A tryptophan sits out in the open at the centre of this site, next to the paired cysteines and prolines that thioredoxin-like proteins use for redox chemistry. Most of this talk comes back to how a binder covers that tryptophan and the prolines beside it. The target is a thioredoxin family protein from Pseudomonadota, and the binder is a nanobody, a single antibody domain that reaches its target mainly through three loops, CDR1 to CDR3.

Everything here is computed: a model predicts the structures, and its confidence in each interface ranks the designs, so nothing has been measured.

Target sequence: MMSVQAINQQQFTELQTLKQGVQLYRFWAPWCPPCRAMGPIYEQVAEMLGTKALFGEVNVDEEPTLSAAHAIRSIPTLVIYKDGSEVKRFSGLMNAKDLQALTEQYL
Starting nanobody: QVQLQESGGGLVQAGGSLRLSCAASGSVSSIEVMGWYRQAPGKQRELVAHSISGESPKYADSVKGRFTISRDNAKNTVYLQMNSLKPEDTAVYYCNAYVWVGPIAYEAYWGQGTQVTVSS

Residues are numbered sequentially along each chain, not by an antibody scheme. The tryptophan is the target's Trp31, followed by Cys32, Pro33 and Pro34. In the starting model, binder residues Val33, Ile52, Tyr98 and Tyr106 all lie against Trp31. CDR3 also pairs backbone to backbone with the target's Arg73, Ile75 and Leu93.

## Y106L

We begin late in CDR3, with the mutation Y106L. The predicted effect is strongly positive, and this variant becomes the working design. Tyr106 covers the target's Trp31, Cys32, Pro33 and Pro34. Leu106 touches only Cys32 and Pro34, but keeps the backbone pairing with Ile75. Elsewhere, binder His50 now reaches Trp31, and Gln44 takes over at Pro64 and Thr65 as Tyr37 and Arg45 let go of Pro64. Perhaps a smaller, greasy side chain simply fits this spot with less crowding.

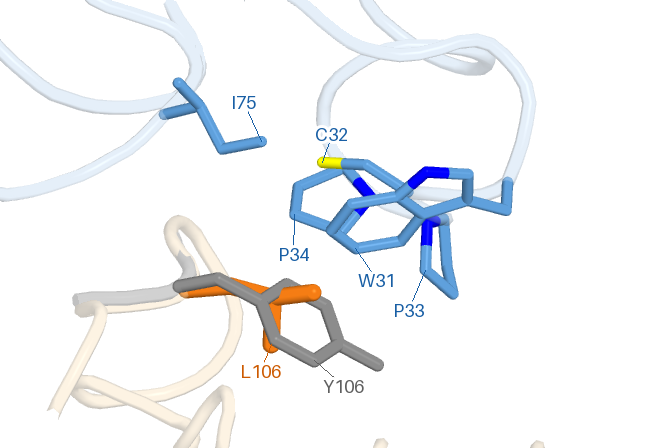
Y106L in close-up, with the old side chain in gray, the new one in orange, and the target's Trp31, Cys32, Pro33, Pro34 and Ile75 in blue. Dashes in these pictures mark polar contacts in a single prediction; the discussion ignores those that don't recur across predictions.

## W100F and L106S

Two CDR3 mutations come together, W100F and L106S, and the predicted effect is strongly negative. The working design stays put. In it, Trp100 rests on the target's Pro33 and Pro34, while Leu106 covers Cys32 and Pro34. The model can't settle the new variant against the target, so there are no new contacts to read. Serine is small and polar, a likely poor substitute for leucine against cysteine and proline, though the pair can't be separated.

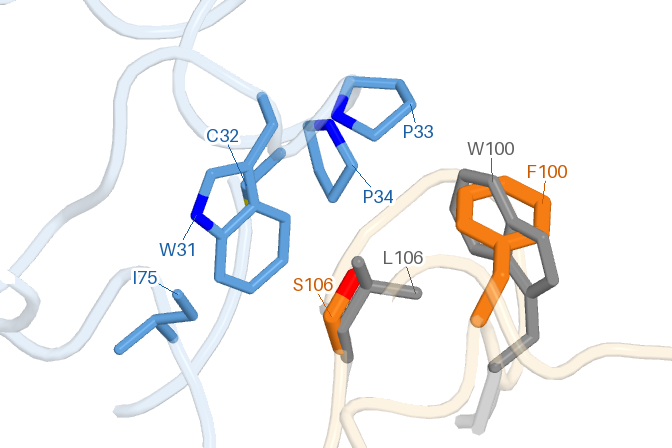
L106S and W100F beside the target's Trp31, Cys32, Pro33, Pro34 and Ile75.

## Y98F and L106W

The next variant carries Y98F and L106W, both in CDR3. Once more the predicted effect is strongly negative, and the working design is unchanged. Tyr98 normally lies against the target's Trp31 and Ile75, and Leu106 against Cys32 and Pro34. With both replaced, the binder finds no dependable placement. Tryptophan is much larger than leucine, so crowding at 106 is a reasonable suspicion, but only a suspicion, because Y98F travels with it.

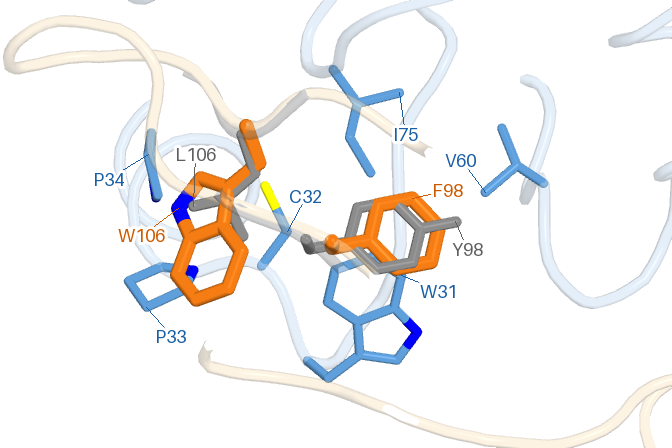
L106W and Y98F, drawn with the target's Trp31, Cys32, Pro33, Pro34, Val60 and Ile75.

## I52H, L106I and E107Q

This variant has three mutations: I52H in CDR2, then L106I and E107Q in CDR3. Strongly negative is the predicted effect, so we keep the working design. There, Ile52 touches the target's Trp31, Leu106 holds Cys32 and Pro34, and Glu107 forms a salt bridge with Arg73 while resting on Ser74. The triple variant has no reliable pose. Glutamine has no charge to offer Arg73, which may contribute, but three changes at once leave the blame shared.

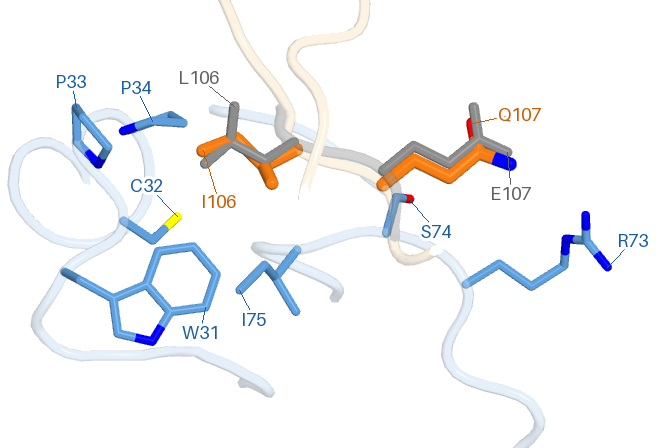
L106I and E107Q near the target's Trp31, Cys32, Pro33, Pro34, Arg73, Ser74 and Ile75.

## E32Y and A105E

Now E32Y in CDR1 is paired with A105E in CDR3. The predicted effect is positive, and the variant becomes the new working design. Glu32 only grazes the target's Pro33, whereas Tyr32 lies across both Trp31 and Pro33. Ala105 makes only glancing contacts. Glu105 hydrogen-bonds to Ser74 and also touches Ser91 and Gly92. One plausible reading is that an aromatic ring suits the tryptophan and proline, while a polar, charged chain suits the serines. The two mutations arrive together, so neither earns the credit alone.

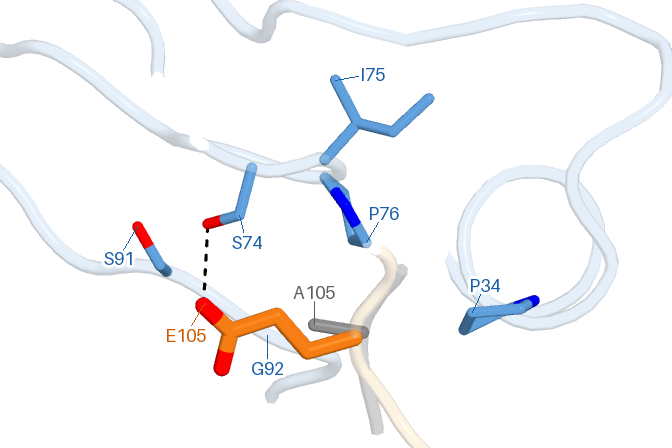
A105E beside the target's Pro34, Ser74, Ile75, Pro76, Ser91 and Gly92.

## E105Y and L106F

Neighbours in CDR3 change together here, as E105Y and L106F. For this pair the predicted effect is strongly negative, and the working design holds. Tyr105 loses the hydrogen bond to the target's Ser74 and the contact with Ser91. Phe106 actually gains surface, covering Trp31, Cys32, Pro33 and Pro34 with its backbone pairing to Ile75 intact. Meanwhile Tyr32 comes away from Pro33, and Tyr37 loses its hydrogen bond to Asp61. So more contact at 106 isn't enough by itself; the bulkier ring may disturb its surroundings.

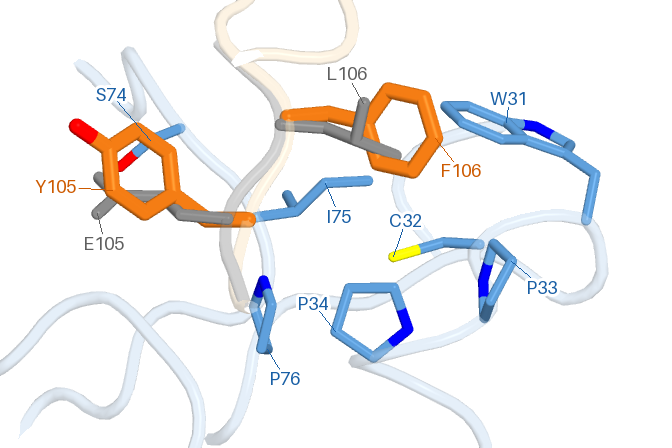
L106F and E105Y with the target's Trp31, Cys32, Pro33, Pro34, Ser74, Ile75 and Pro76.

## Y32N

A single mutation in CDR1, Y32N, gives a cleaner test. Its predicted effect is strongly negative, and the working design doesn't change. Tyr32 lies on the target's Trp31 and Pro33; Asn32 loses Pro33 and just brushes Trp31. A new salt bridge between binder Lys58 and target Asp61 does not make up for it. Asparagine is small, polar and has no ring, so it probably can't replace the broad face that tyrosine offers.

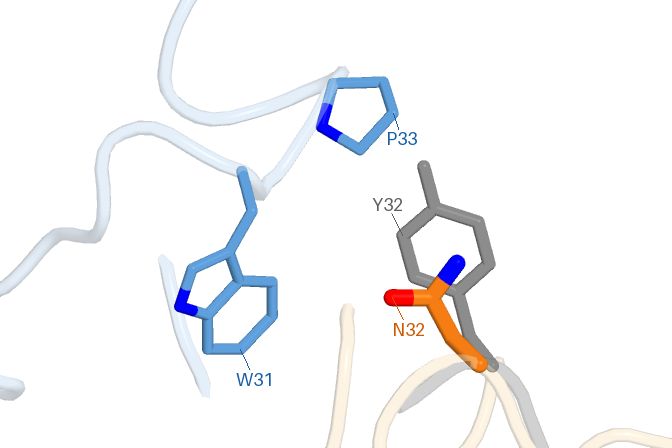
Y32N facing the target's Trp31 and Pro33.

## Y32W

At the same CDR1 position, the mutation is now Y32W. This time the predicted effect is neutral, about level with the working design, which we keep. Trp32 still covers the target's Trp31 and Pro33, and its side chain adds a hydrogen bond to the backbone of Trp31. That extra bond brings no visible gain. What the two versions share is a large aromatic ring, and that may be what counts here.

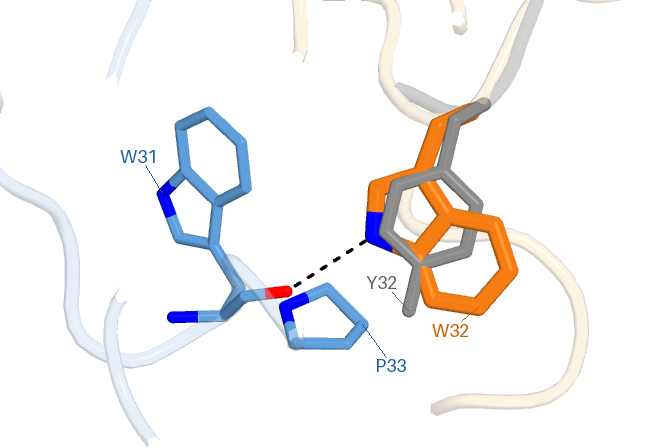
Y32W facing the target's Trp31 and Pro33.

## I52A and Y98L

One mutation in CDR2, I52A, joins one in CDR3, Y98L. We see a strongly negative predicted effect, and the working design remains. Ile52 and Tyr98 both lie against the target's Trp31, and Tyr98 also reaches Ile75. With both altered, the model gives no trustworthy pose. Leucine is greasy but not aromatic, so the loss of the ring at 98 may hurt beside a tryptophan. The pairing with I52A keeps that uncertain.

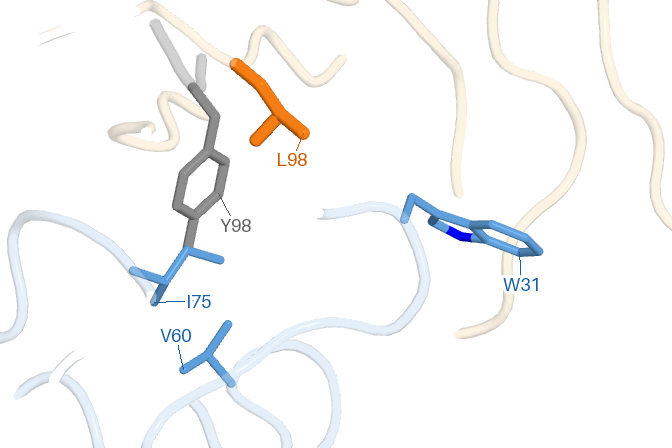
Y98L near the target's Trp31, Val60 and Ile75.

## Y98F, W100F and A108S

Three CDR3 mutations go in together: Y98F, W100F and A108S. The predicted effect is negative, so the working design carries on. Phe98 keeps the old contacts with the target's Trp31 and Ile75, and Ser108 keeps the backbone pairing with Arg73. The visible difference is at 100, where tryptophan covers Pro33 and Pro34 but phenylalanine reaches only Pro33. The smaller ring may account for part of the loss, though the variant doesn't isolate it.

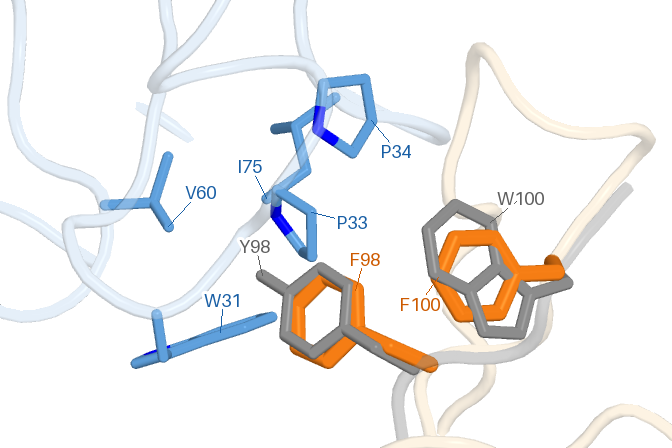
Y98F and W100F beside the target's Trp31, Pro33, Pro34, Val60 and Ile75.

## Y32L and E107D

We return to CDR1 with Y32L, joined by E107D in CDR3. Strongly negative again is the predicted effect, and the working design stands. Leu32 stays on the target's Trp31 but loses Pro33. Glu107 rests on Ser74, while the shorter Asp107 hardly reaches it. Both changes remove surface, and leucine also removes an aromatic ring, so either could matter.

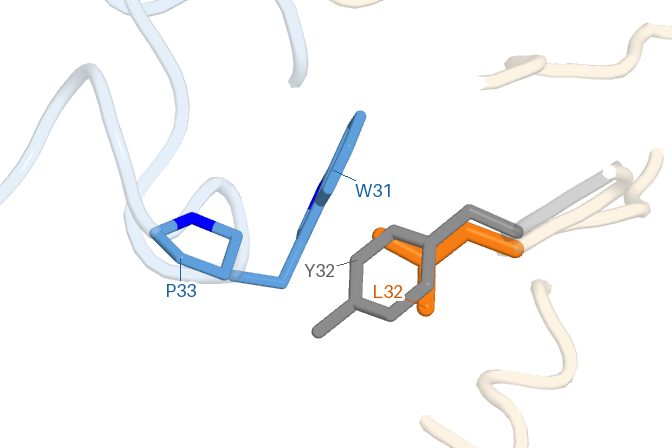
Y32L facing the target's Trp31 and Pro33.

## W100F, E105D and E107L

This CDR3 variant combines W100F, E105D and E107L, with a negative predicted effect. We stay with the working design. Phe100 gives up the target's Pro34. Asp105 loses its hydrogen bond to Ser74 and touches only Gly92. Leu107, by contrast, rests on both Arg73 and Ser74, and binder Arg45 gains a backbone hydrogen bond to Thr65. Aspartate is one carbon shorter than glutamate, which may explain the lost reach at 105, but three mutations share this result.

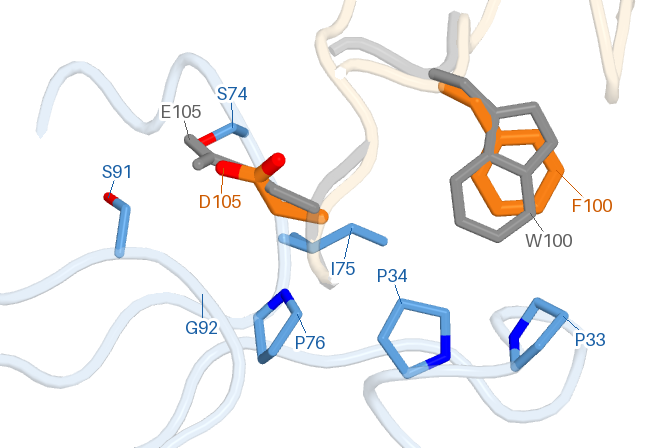
E105D and W100F with the target's Pro33, Pro34, Ser74, Ile75, Pro76, Ser91 and Gly92.

## Y32R and Y98F

Y32R in CDR1 comes with Y98F in CDR3. The predicted effect turns out negative, and the working design is kept. Phe98 holds the same contacts with the target's Trp31 and Ile75. Arg32 hydrogen-bonds to the backbone of Trp31 but no longer lies over Trp31 and Pro33, and it sits close to the target's Arg36. Two positive charges near each other should repel, a likely part of the cost.

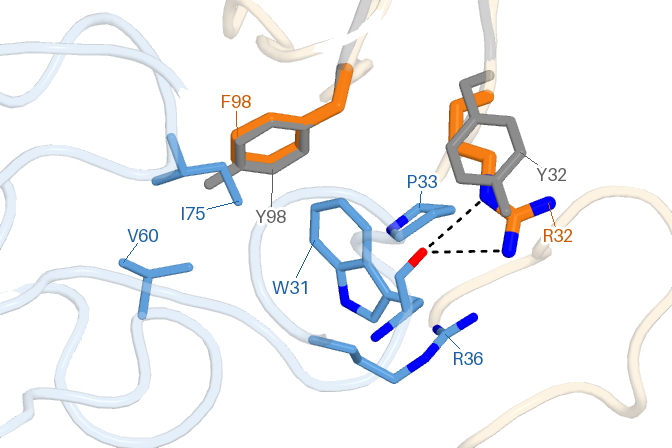
Y98F and Y32R near the target's Trp31, Pro33, Arg36, Val60 and Ile75.

## I52P, P103Y and I104N

The next set spans two loops: I52P in CDR2, with P103Y and I104N in CDR3. Here the predicted effect is positive, and this variant becomes the working design. Pro52 loses Ile52's contact with the target's Trp31. Tyr103 only skims Pro34, as Pro103 did, and Asn104 keeps both the contacts with Gly92 and Leu93 and the backbone pairing with Leu93. In the framework, Gln44 regains Pro64 and bonds to the backbone of Thr65, while Tyr37 and Arg45 leave Pro64. Tyr32 now touches Pro33 but not Trp31. These mixed shifts don't really explain the gain, and no single mutation can claim it.

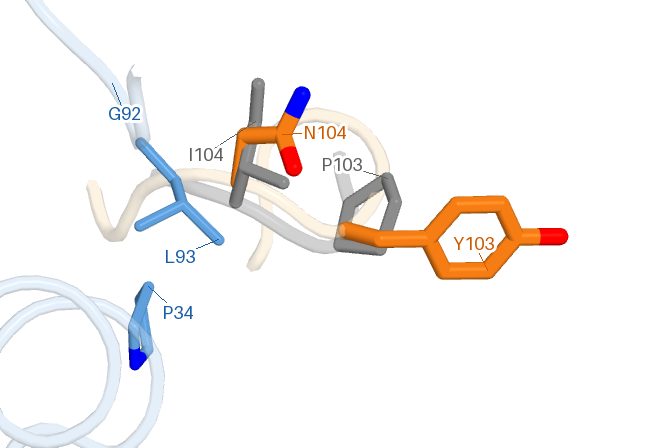
I104N and P103Y beside the target's Pro34, Gly92 and Leu93.

## E107D

Now E107D is tried by itself in CDR3. Its predicted effect is negative, leaving the working design in place. Glu107 rests on the target's Ser74; Asp107 barely meets Ser74 or Arg73, and neighbouring Glu105 also loses its packing against Ser74. The charge is the same, so the shorter side chain is the likely problem.

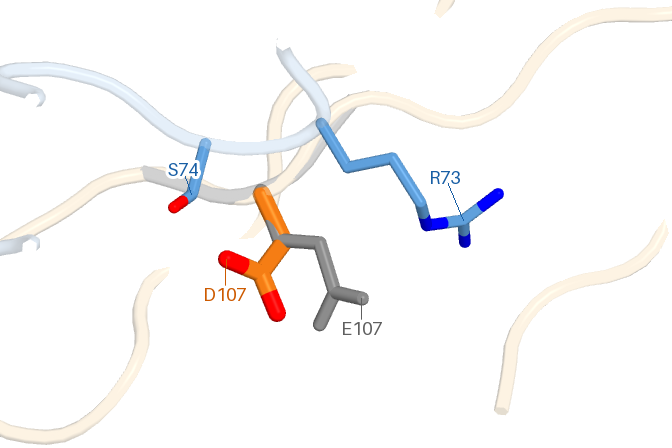
E107D beside the target's Arg73 and Ser74.

## Y98H, N104K and E105D

Three more CDR3 mutations arrive as a set: Y98H, N104K and E105D. For the set, the predicted effect is negative, and the working design stays. His98 keeps the target's Trp31 but loses Ile75. Lys104 preserves every contact with Gly92 and Leu93. Asp105 still hydrogen-bonds to Ser74, yet drops Ser91. Histidine's smaller, more polar ring may suit Ile75 less well, but the result belongs to all three.

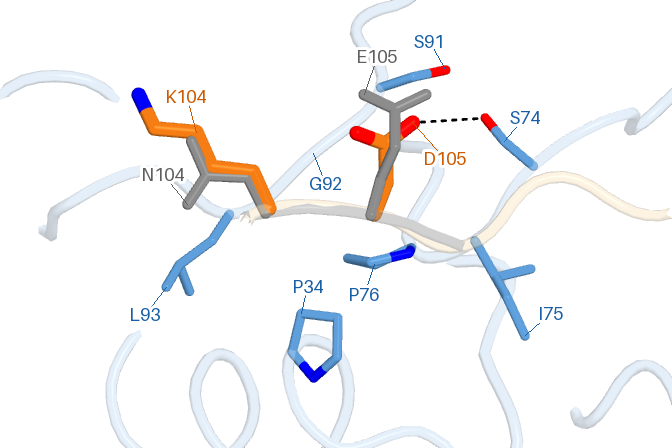
E105D and N104K with the target's Pro34, Ser74, Ile75, Pro76, Ser91, Gly92 and Leu93.

## Y32E and Y98R

Charge comes into two loops at once, with Y32E in CDR1 and Y98R in CDR3. The predicted effect is negative; we hold on to the working design. Glu32 still touches the target's Pro33, as Tyr32 does. Arg98 stays on Trp31 but loses Ile75, and Gln44 gives up its bond to the Thr65 backbone. Leu106 picks up Pro34, without rescuing the variant. A charged chain is probably a poor match for greasy Ile75.

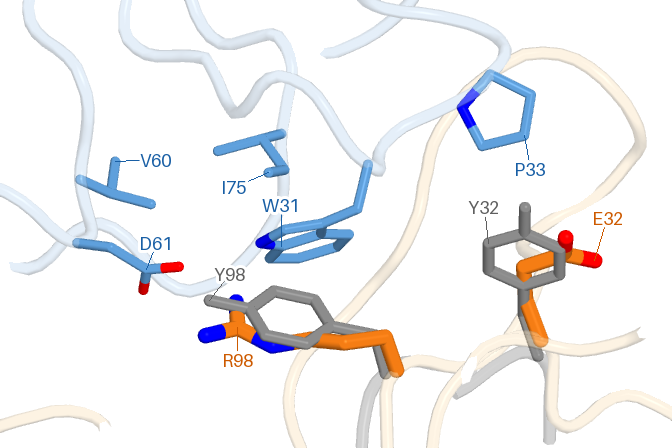
Y98R and Y32E near the target's Trp31, Pro33, Val60, Asp61 and Ile75.

## N104S

Last comes a single CDR3 mutation, N104S. The predicted effect is neutral, so the working design stays as it is. Ser104 repeats what Asn104 does: it touches the target's Gly92 and Leu93 and pairs with Leu93 through the backbone. Since the backbone makes that pairing, a modest change of side chain may matter little.

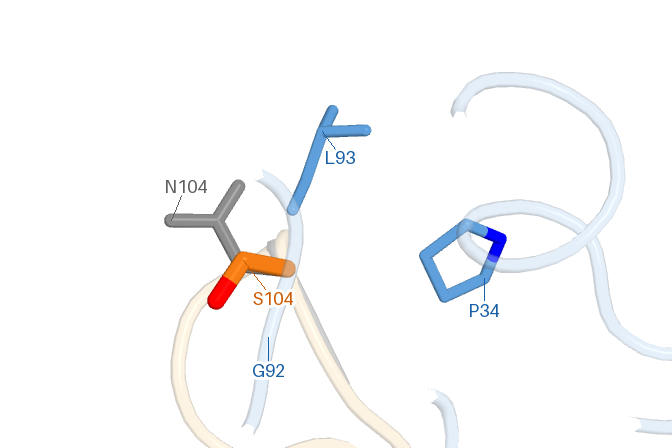
N104S beside the target's Pro34, Gly92 and Leu93.

## The final design

The best design overall is therefore the variant that brought in I52P, P103Y and I104N, on top of Y106L, E32Y and A105E. Against the starting nanobody, its predicted effect is strongly positive.

Final nanobody: QVQLQESGGGLVQAGGSLRLSCAASGSVSSIYVMGWYRQAPGKQRELVAHSPSGESPKYADSVKGRFTISRDNAKNTVYLQMNSLKPEDTAVYYCNAYVWVGYNELEAYWGQGTQVTVSS

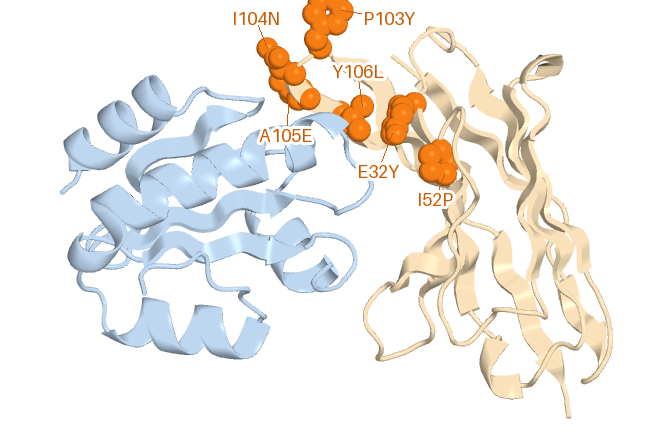
The whole final complex, target in pale blue and nanobody in pale orange, with the side chains that differ from the start shown as orange spheres.

## What this target wants from a binder

The predictions favor an aromatic cover over the target's Trp31 and its prolines. At binder position 32, tyrosine and tryptophan rank alike, while asparagine alone is strongly negative. Leucine, arginine and glutamate also lose there, though always with a partner mutation. Position 98 favors tyrosine against Trp31 and Ile75, and position 100 favors tryptophan on Pro33 and Pro34. Every replacement tried at those two loses, but never in isolation.

Position 106 favors leucine. Its gain over tyrosine is the clearest single result we have; serine, isoleucine, phenylalanine and tryptophan all fail in combinations. The predictions advise against filling this spot with a bulky ring, even one that makes more contacts.

Near Ser74, the predictions favor glutamate at both 105 and 107. Shortening 107 to aspartate is negative by itself, while the evidence at 105 comes only from combinations. Position 104 is more forgiving: asparagine and serine rank alike, and the backbone pairing with Leu93 survives every change tried. Backbone pairings from 106 to Ile75 and from 108 to Arg73 complete the CDR3 edge, and are worth preserving.

Around the rim, framework Tyr37 bonds to Asp61, and Gln44 serves Pro64 and Thr65. Position 52 seems able to give up its contact with Trp31, since proline there belongs to a winning set. What to avoid, on these predictions, is a small polar residue at 32, a positive charge near Arg36, and the loss of the aromatic ring at 98.